# Nanobody variants against a DUF1244 domain-containing protein

The target was a DUF1244 domain-containing protein from Erythrobacteraceae.

Target sequence: MTTNAPDALDQLDDAVAAEAFRRLVRHLRHRHDAQNIELMGLAGFCRNCLADWIRDAGFEGDKLAARELIHGMPMDEWKSTRQAPATEEQLARMEASIAKNRVE

Starting nanobody, numbered sequentially along the chain: EVQLLESGGGEVQPGGSLRLSCAASGFTFSDYGMSWYRQAPGKQREWVSEIDSEGTTLYAESVKGRFTISRDNAKNTLYLQMSSLRAEDTAVYYCAKDVAYNVADEPSHWGQGTLVTVKP

A model of the two together, with the target as the first chain:
């Protein structure tokens, strides 16, 4: 078949992966000019996806707690101070991008 | 043609209650998150509450414990039960349809609004 090599990412030390993840989250907090709608349009994921992924991995808080952990502030504060209304173009790009997330 | 039609606004005394409704059409209601926003005179529109397609609810801190969002998927209707109303709750309240995935929490469509006035 094509390749049987193990994915080297699976061997990355957990502590190294955790520190890199924390750096990613802090970077995304700093880059609040990159709206969740824009991240979705570009790459098919955003800060809310990271919140879902930590819950999938075992974070014991509820959906809101996970979102607040990733965003670094209460969600009503984020929505009022960081989030801009999405444009029609941004929504269309996100919808097209989400379609690409389906592997099957 | 997505349509969202709010109703149930009116004048109330402080401490009173109102129930807002939003009749939705033009999309598969049960597939989408829904939200309430409000806009007071001279202020920016602010998020109030949301409910996702799975029924999970979120509330702005200013309304927690006083407002309850709910949905009836059989009737394609979103609700906001407002209790213990205060003068600062005076605003035009808007129903909003979110995108299908509850990932970006971005409204794609808006209703016309319904006015809630809490008399001083």

All structures and outcomes described here are computational predictions that have not been tested experimentally.

## The CDR3 and CDR2 contacts

Round 1 introduced V103T, D105E and E106M into the binder's CDR3. In their presence, predicted binding appeared diminished, and the starting design remained the current lead. Binder Val103 had rested against target Met40, with a backbone hydrogen bond to target Asn48. Binder Asp105 had formed a salt bridge with target Arg67, and Glu106 had lain against target Ile37, Gln83 and Ala86. The variant could not be placed reliably, and the loss could not be assigned to one mutation.

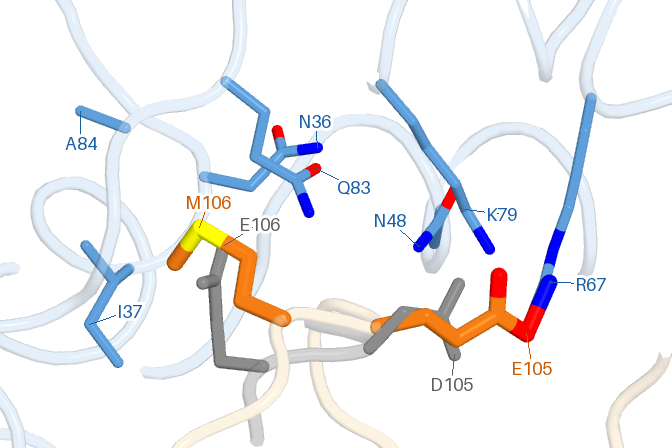
D105E and E106M, with old side chains in gray, new ones in orange, and target residues including Ile37, Arg67 and Gln83 in blue. Each close-up shows one of several predicted models, with close polar atoms joined by dashes; only those that persist from model to model count as bonds in the text.

Round 2 combined D52N, Y101I and S108D, a probable impairment of modelled binding. Binder Asp52 had paired with target Lys63 and binder Ser108 had touched target Leu91, while Tyr101 had no consistent partner. No dependable binding mode emerged. Neutralizing a salt bridge and placing a carboxylate beside a leucine were both plausible costs, but neither was tested alone.

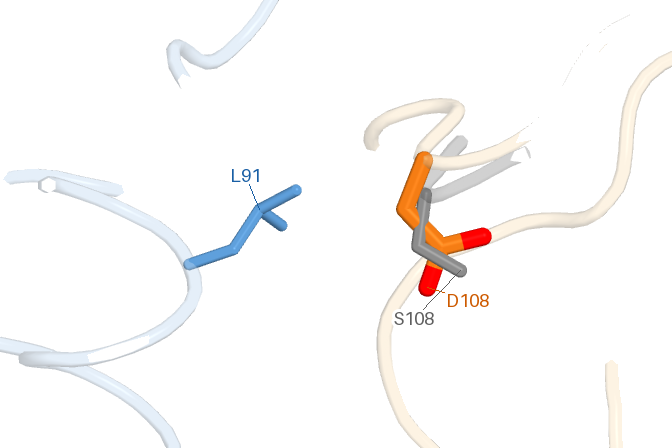
S108D beside target Leu91.

Swapped into the current lead in round 3, V103S did not appreciably alter predicted binding and was not kept. Serine gave up the contact with target Met40 but preserved the backbone hydrogen bond to Asn48, suggesting that the hydrophobic bulk of valine was dispensable here.

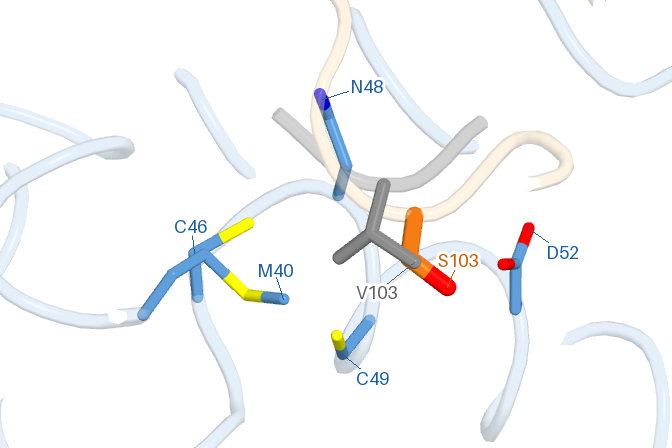
V103S with target Met40, Asn48, Cys49 and Asp52.

With L58H, V99A and N102Y present in round 4, computed binding appeared weaker. Binder Leu58 had contacted target Leu64, Val99 had lain against target Leu91 and Met94, and Asn102 had made a backbone hydrogen bond to target Arg67. A more polar histidine and a shorter alanine may have eroded the hydrophobic contacts, although the variant's placement was too uncertain to show this.

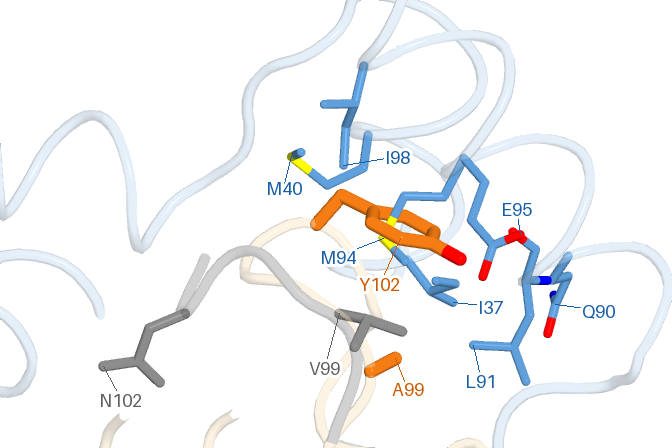
N102Y and V99A, overlaid on the earlier design's pose, with target Met40, Leu91, Met94 and Ile98.

Round 5 tested L58Q alone, and the prediction was a probable impairment. The leucine had packed against target Leu64, whereas the glutamine variant had no reliable position on the target. Because glutamine is similar in size but polar, the result suggested that this CDR2 site depended on nonpolar contact.

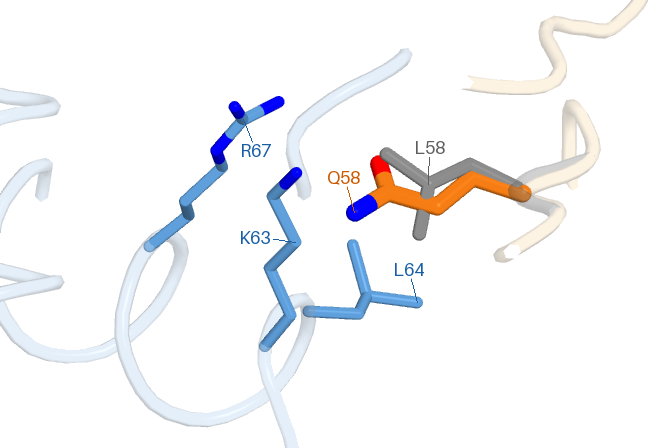
L58Q, overlaid on the earlier design's pose, with target Lys63, Leu64 and Arg67.

Introduced in round 6, N102Q left expected binding about the same and was not retained. The backbone hydrogen bond to target Arg67 gave way to glancing contacts with target Asn48, Cys49 and Asp52. That bond therefore seemed to be a minor or replaceable contribution.

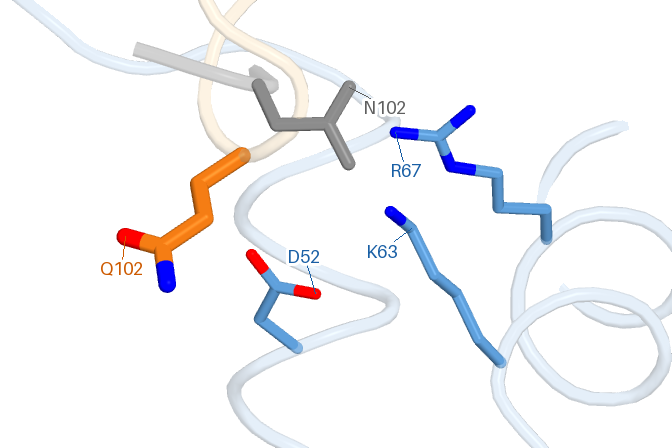
N102Q with target Asp52, Lys63 and Arg67.

In the presence of V99K, D105N and E106D in round 7, predicted binding appeared greatly diminished, and no trustworthy complex was obtained. The mutations put a charge where valine had met target Leu91 and Met94, removed the charge that had paired with target Arg67, and shortened the side chain lying on target Ile37, Gln83 and Ala86. Any of these could have contributed. The starting design was still the current lead.

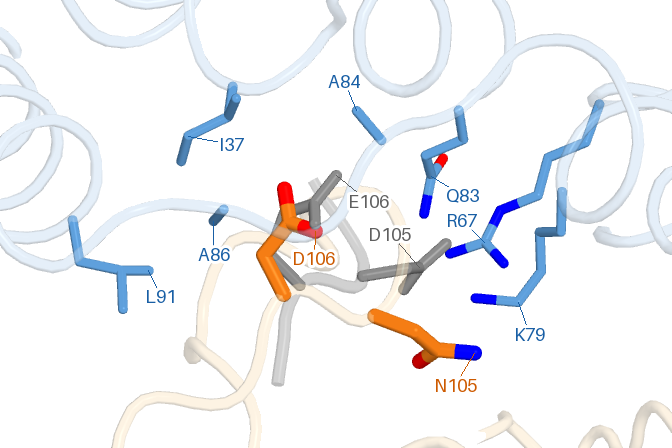
E106D and D105N with target Ile37, Arg67, Lys79, Gln83 and Ala86.

## CDR3 beside target Ile37 and Met94

Round 8 tested E106Y, a probable improvement in modelled binding that became the current lead. Tyr106 kept the glutamate's contacts with target Ile37, Gln83 and Ala86 and added a hydrogen bond to the Ile37 backbone. An aromatic ring probably suited this partly nonpolar surface better than a carboxylate, which is costly to withdraw from water. Binder Ser108 lost its contact with target Leu91, but this did not cancel the gain.

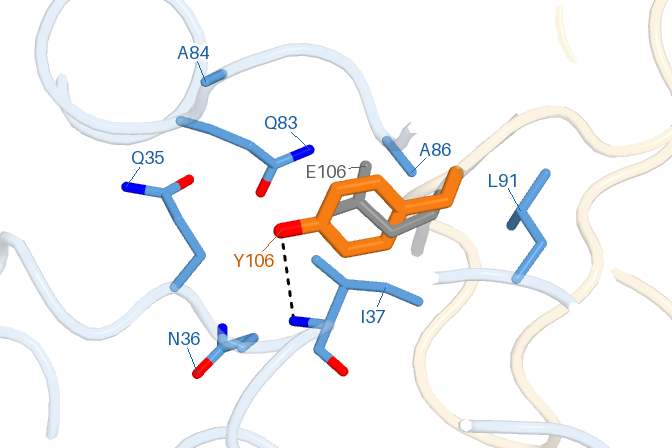
E106Y with target Asn36, Ile37, Gln83 and Ala86.

Placed in the new lead in round 9, V99F made little difference to predicted binding and was not adopted. Valine had touched target Leu91 and Met94; phenylalanine reached along the same helix to Met94, Glu95 and Ile98, and binder Ala104 also came against Met94. The larger hydrophobic residue apparently exchanged one set of contacts for another of similar value.

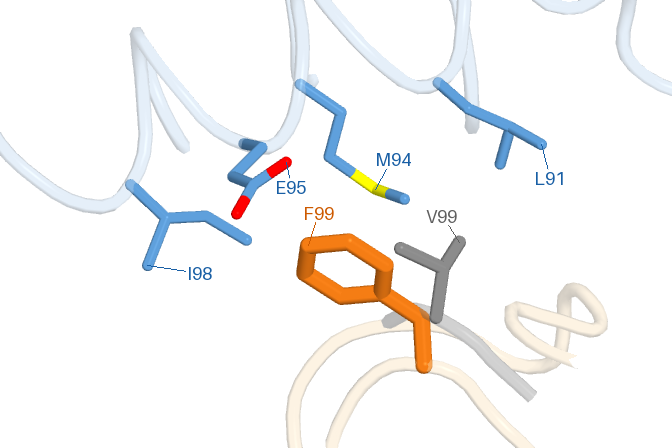
V99F with target Leu91, Met94, Glu95 and Ile98.

## CDR2 and its charged surroundings

With D52E, Y59D and V103A in round 10, computed binding appeared reduced. Lengthening the binder's acid at position 52 moved its salt bridge from target Lys63 to Arg67, which also paired with binder Glu50. Position 59 lost a faint contact with target Asp76. Ala103 kept the backbone hydrogen bond to target Asn48 but packed against Met40 rather than Asn48. Losing the Lys63 pairing may have mattered, although the combination did not isolate it.

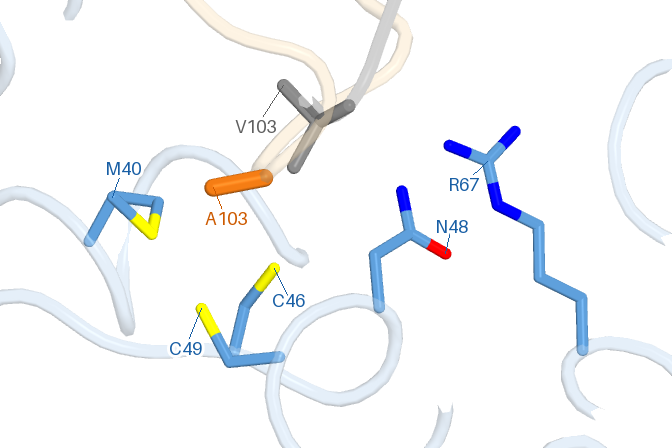
V103A with target Met40, Asn48, Cys49 and Arg67.

Round 11 tested E50R, for which the prediction was a probable impairment, and a large one. Binder Glu50 had formed a salt bridge with target Lys79, and the arginine variant could not be positioned with confidence. The charge reversal probably turned attraction into repulsion while also demanding more room.

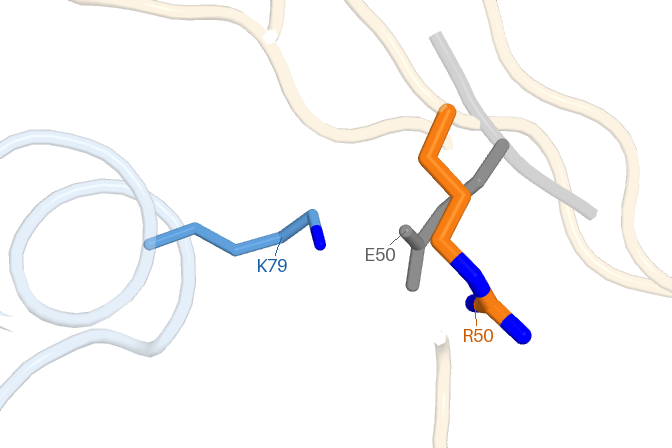
E50R beside target Lys79.

Swapped into the current lead in round 12, T56V boosted predicted binding and was carried forward with E106Y. Both residues lay against target Leu64, so no new partner explained the gain. Valine has nearly the shape of threonine, with a methyl in place of the hydroxyl, and probably offered the leucine a better-matched nonpolar surface.

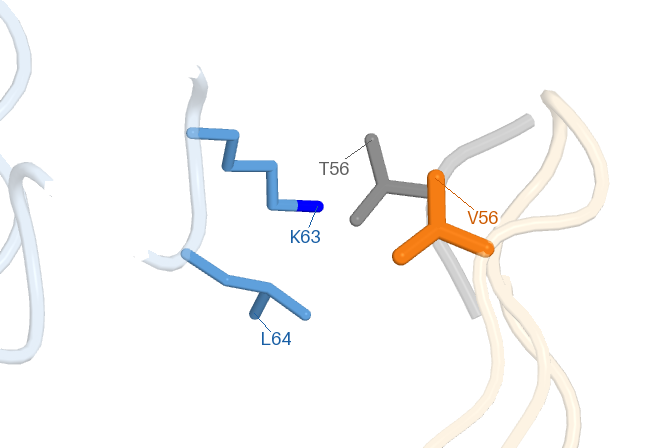
T56V with target Lys63 and Leu64.

## The middle of CDR3 and binder position 58

In the presence of Y101H, N102P and V103S in round 13, modelled binding appeared enhanced, and all three entered the current lead. Binder Tyr101 had by then been resting on target Glu95 and Ile98; histidine kept Ile98 and reached Met40. Pro102 only grazed target Arg67, losing the backbone hydrogen bond. Ser103 retained valine's backbone bond to target Asn48 and its contact with Cys49, left Met40, packed against Asn48 and gained a hydrogen bond to target Asp52. Binder Asp105 exchanged its salt bridge with target Arg67 for a hydrogen bond to Gln83.

V103S alone had been neutral in the starting design, so any benefit from it probably depended on other mutations. Histidine may have covered the Met40 surface that valine vacated, and proline may have stiffened the loop, but no single mutation could be credited.

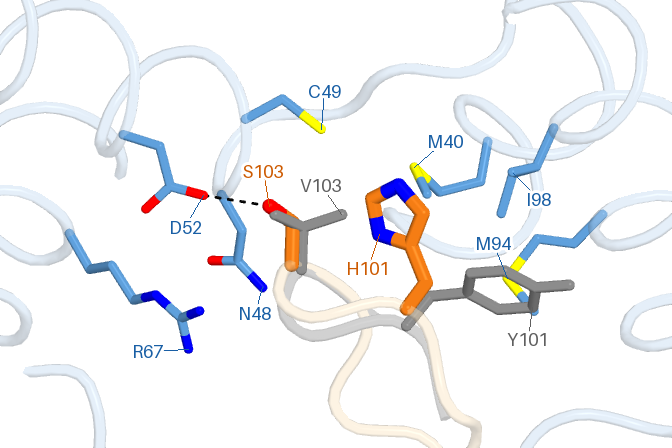
V103S and Y101H with target Met40, Asn48, Cys49, Asp52 and Ile98.

Round 14 introduced L58R, a probable severe impairment of predicted binding. In the current lead, binder Leu58 spanned target Leu64, Met75 and Asp76, of which arginine kept only Leu64. Binder Asp52 lost its salt bridge to target Lys63 and Val56 came away from target Leu64, although Pro102 gained a backbone hydrogen bond to target Arg67. The long, charged side chain apparently fitted poorly and unsettled its CDR2 neighbors.

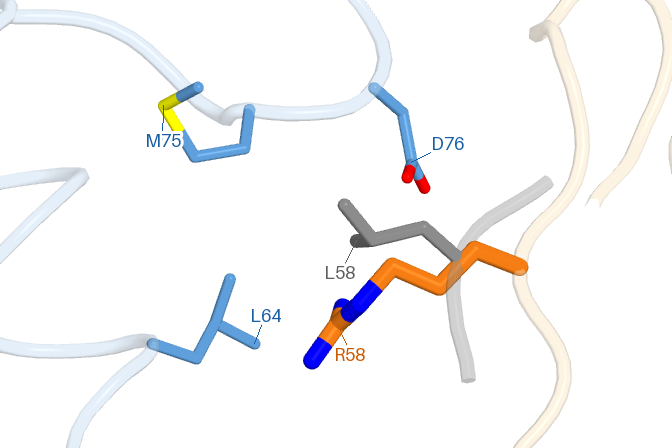
L58R with target Leu64, Met75 and Asp76.

Added to the current lead in round 15, H101W, S103D and D105Y sharply impaired computed binding. Trp101 kept the contacts with target Met40 and Ile98 and added Cys49, while binder Pro102 gained Met40 and Cys49. Asp103 left target Asn48, Cys49 and Asp52 for a salt bridge with Lys63 and a backbone bond to Arg67. Tyr105 made backbone bonds to target Lys79 and Gln83 and lay against Lys79, but lacked the aspartate's salt bridge to Lys79 and its side-chain hydrogen bonds to Asn48 and Gln83. Binder Tyr37 also parted from target Pro85. The new contacts seemingly could not replace the polar network around target Asn48.

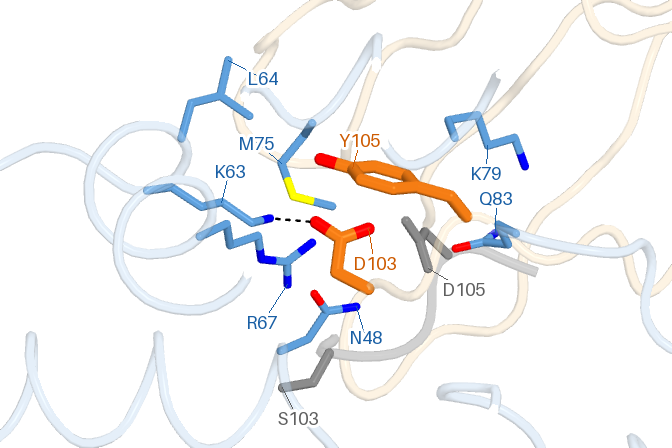
D105Y and S103D with target Asn48, Lys63, Arg67, Lys79 and Gln83.

With D105H alone in round 16, predicted binding appeared greatly diminished. Histidine made backbone bonds to target Lys79 and Gln83, and both packed against and hydrogen-bonded to Arg67, but the Lys79 salt bridge and the side-chain bonds to Asn48 and Gln83 disappeared. Binder Tyr37 again lost target Pro85, and a new salt bridge from binder Glu54 to target Lys63 did not compensate. This isolated change suggested that a compact carboxylate was important at position 105.

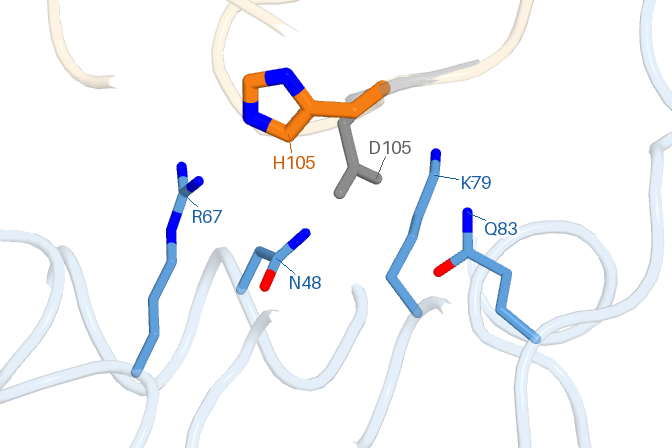
D105H with target Asn48, Arg67, Lys79 and Gln83.

Round 17 tested L58F, a probable major impairment of modelled binding. Phenylalanine touched target Lys63 and Leu64 but gave up Met75 and Asp76. Binder Val56 lost target Leu64, binder Tyr37 lost target Pro85, and binder Asp105 lost its backbone bond to target Lys79 while pairing with Arg67. Since glutamine, arginine and phenylalanine all fared worse than leucine, the site probably required leucine's shape as well as its hydrophobicity.

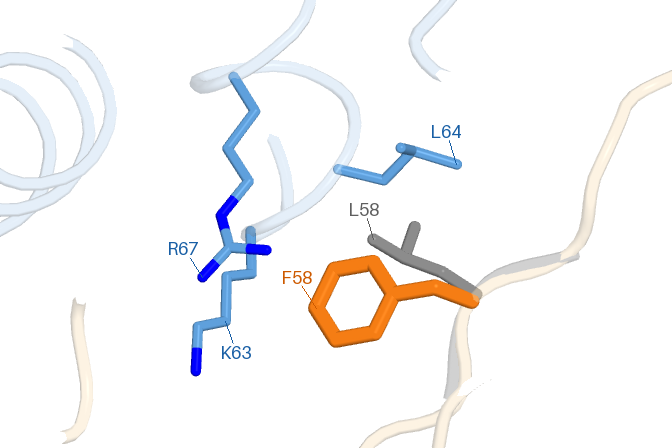
L58F, with the old binder overlaid on the new pose, near target Lys63, Leu64 and Arg67.

## The interface as a whole

The best design was the lead from round 13, which carried T56V, Y101H, N102P, V103S and E106Y. It was predicted to bind far better than the starting nanobody, and its interface was modelled with confidence.

Final sequence: EVQLLESGGGEVQPGGSLRLSCAASGFTFSDYGMSWYRQAPGKQREWVSEIDSEGVTLYAESVKGRFTISRDNAKNTLYLQMSSLRAEDTAVYYCAKDVAHPSADYPSHWGQGTLVTVKP

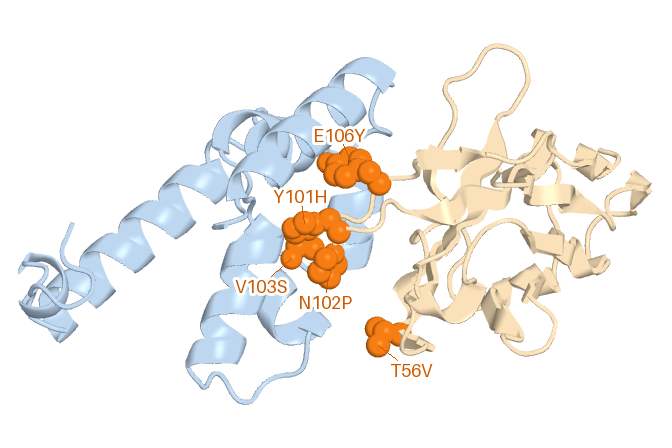
The final complex, with the target in pale blue, the binder in pale orange, and side chains that differ from the start as orange spheres.

In CDR3, the predictions favored tyrosine at position 106, covering target Asn36, Ile37, Gln83 and Ala86, and aspartate at 105, linking target Asn48, Lys79 and Gln83. They favored His101, Pro102 and Ser103 as a group, with histidine against target Met40 and Ile98 and serine bonded to target Asn48 and Asp52. Position 99, against target Met94, accepted either valine or phenylalanine.

In CDR2, they favored aliphatic side chains, Val56 and Leu58, against target Leu64, together with the binder's acidic Glu50 and Asp52 opposite target Lys79 and Lys63, respectively. The framework added contacts that were never varied: Tyr37 with target Pro85, Trp47 with target Asp76 and Lys79, and Lys64 in a salt bridge with target Asp76, which also lay near the like charge of binder Glu61.

The clearest changes to avoid, according to the predictions, were a positive charge at binder position 50, a polar, charged or aromatic replacement for Leu58, and a ring in place of the Asp105 carboxylate.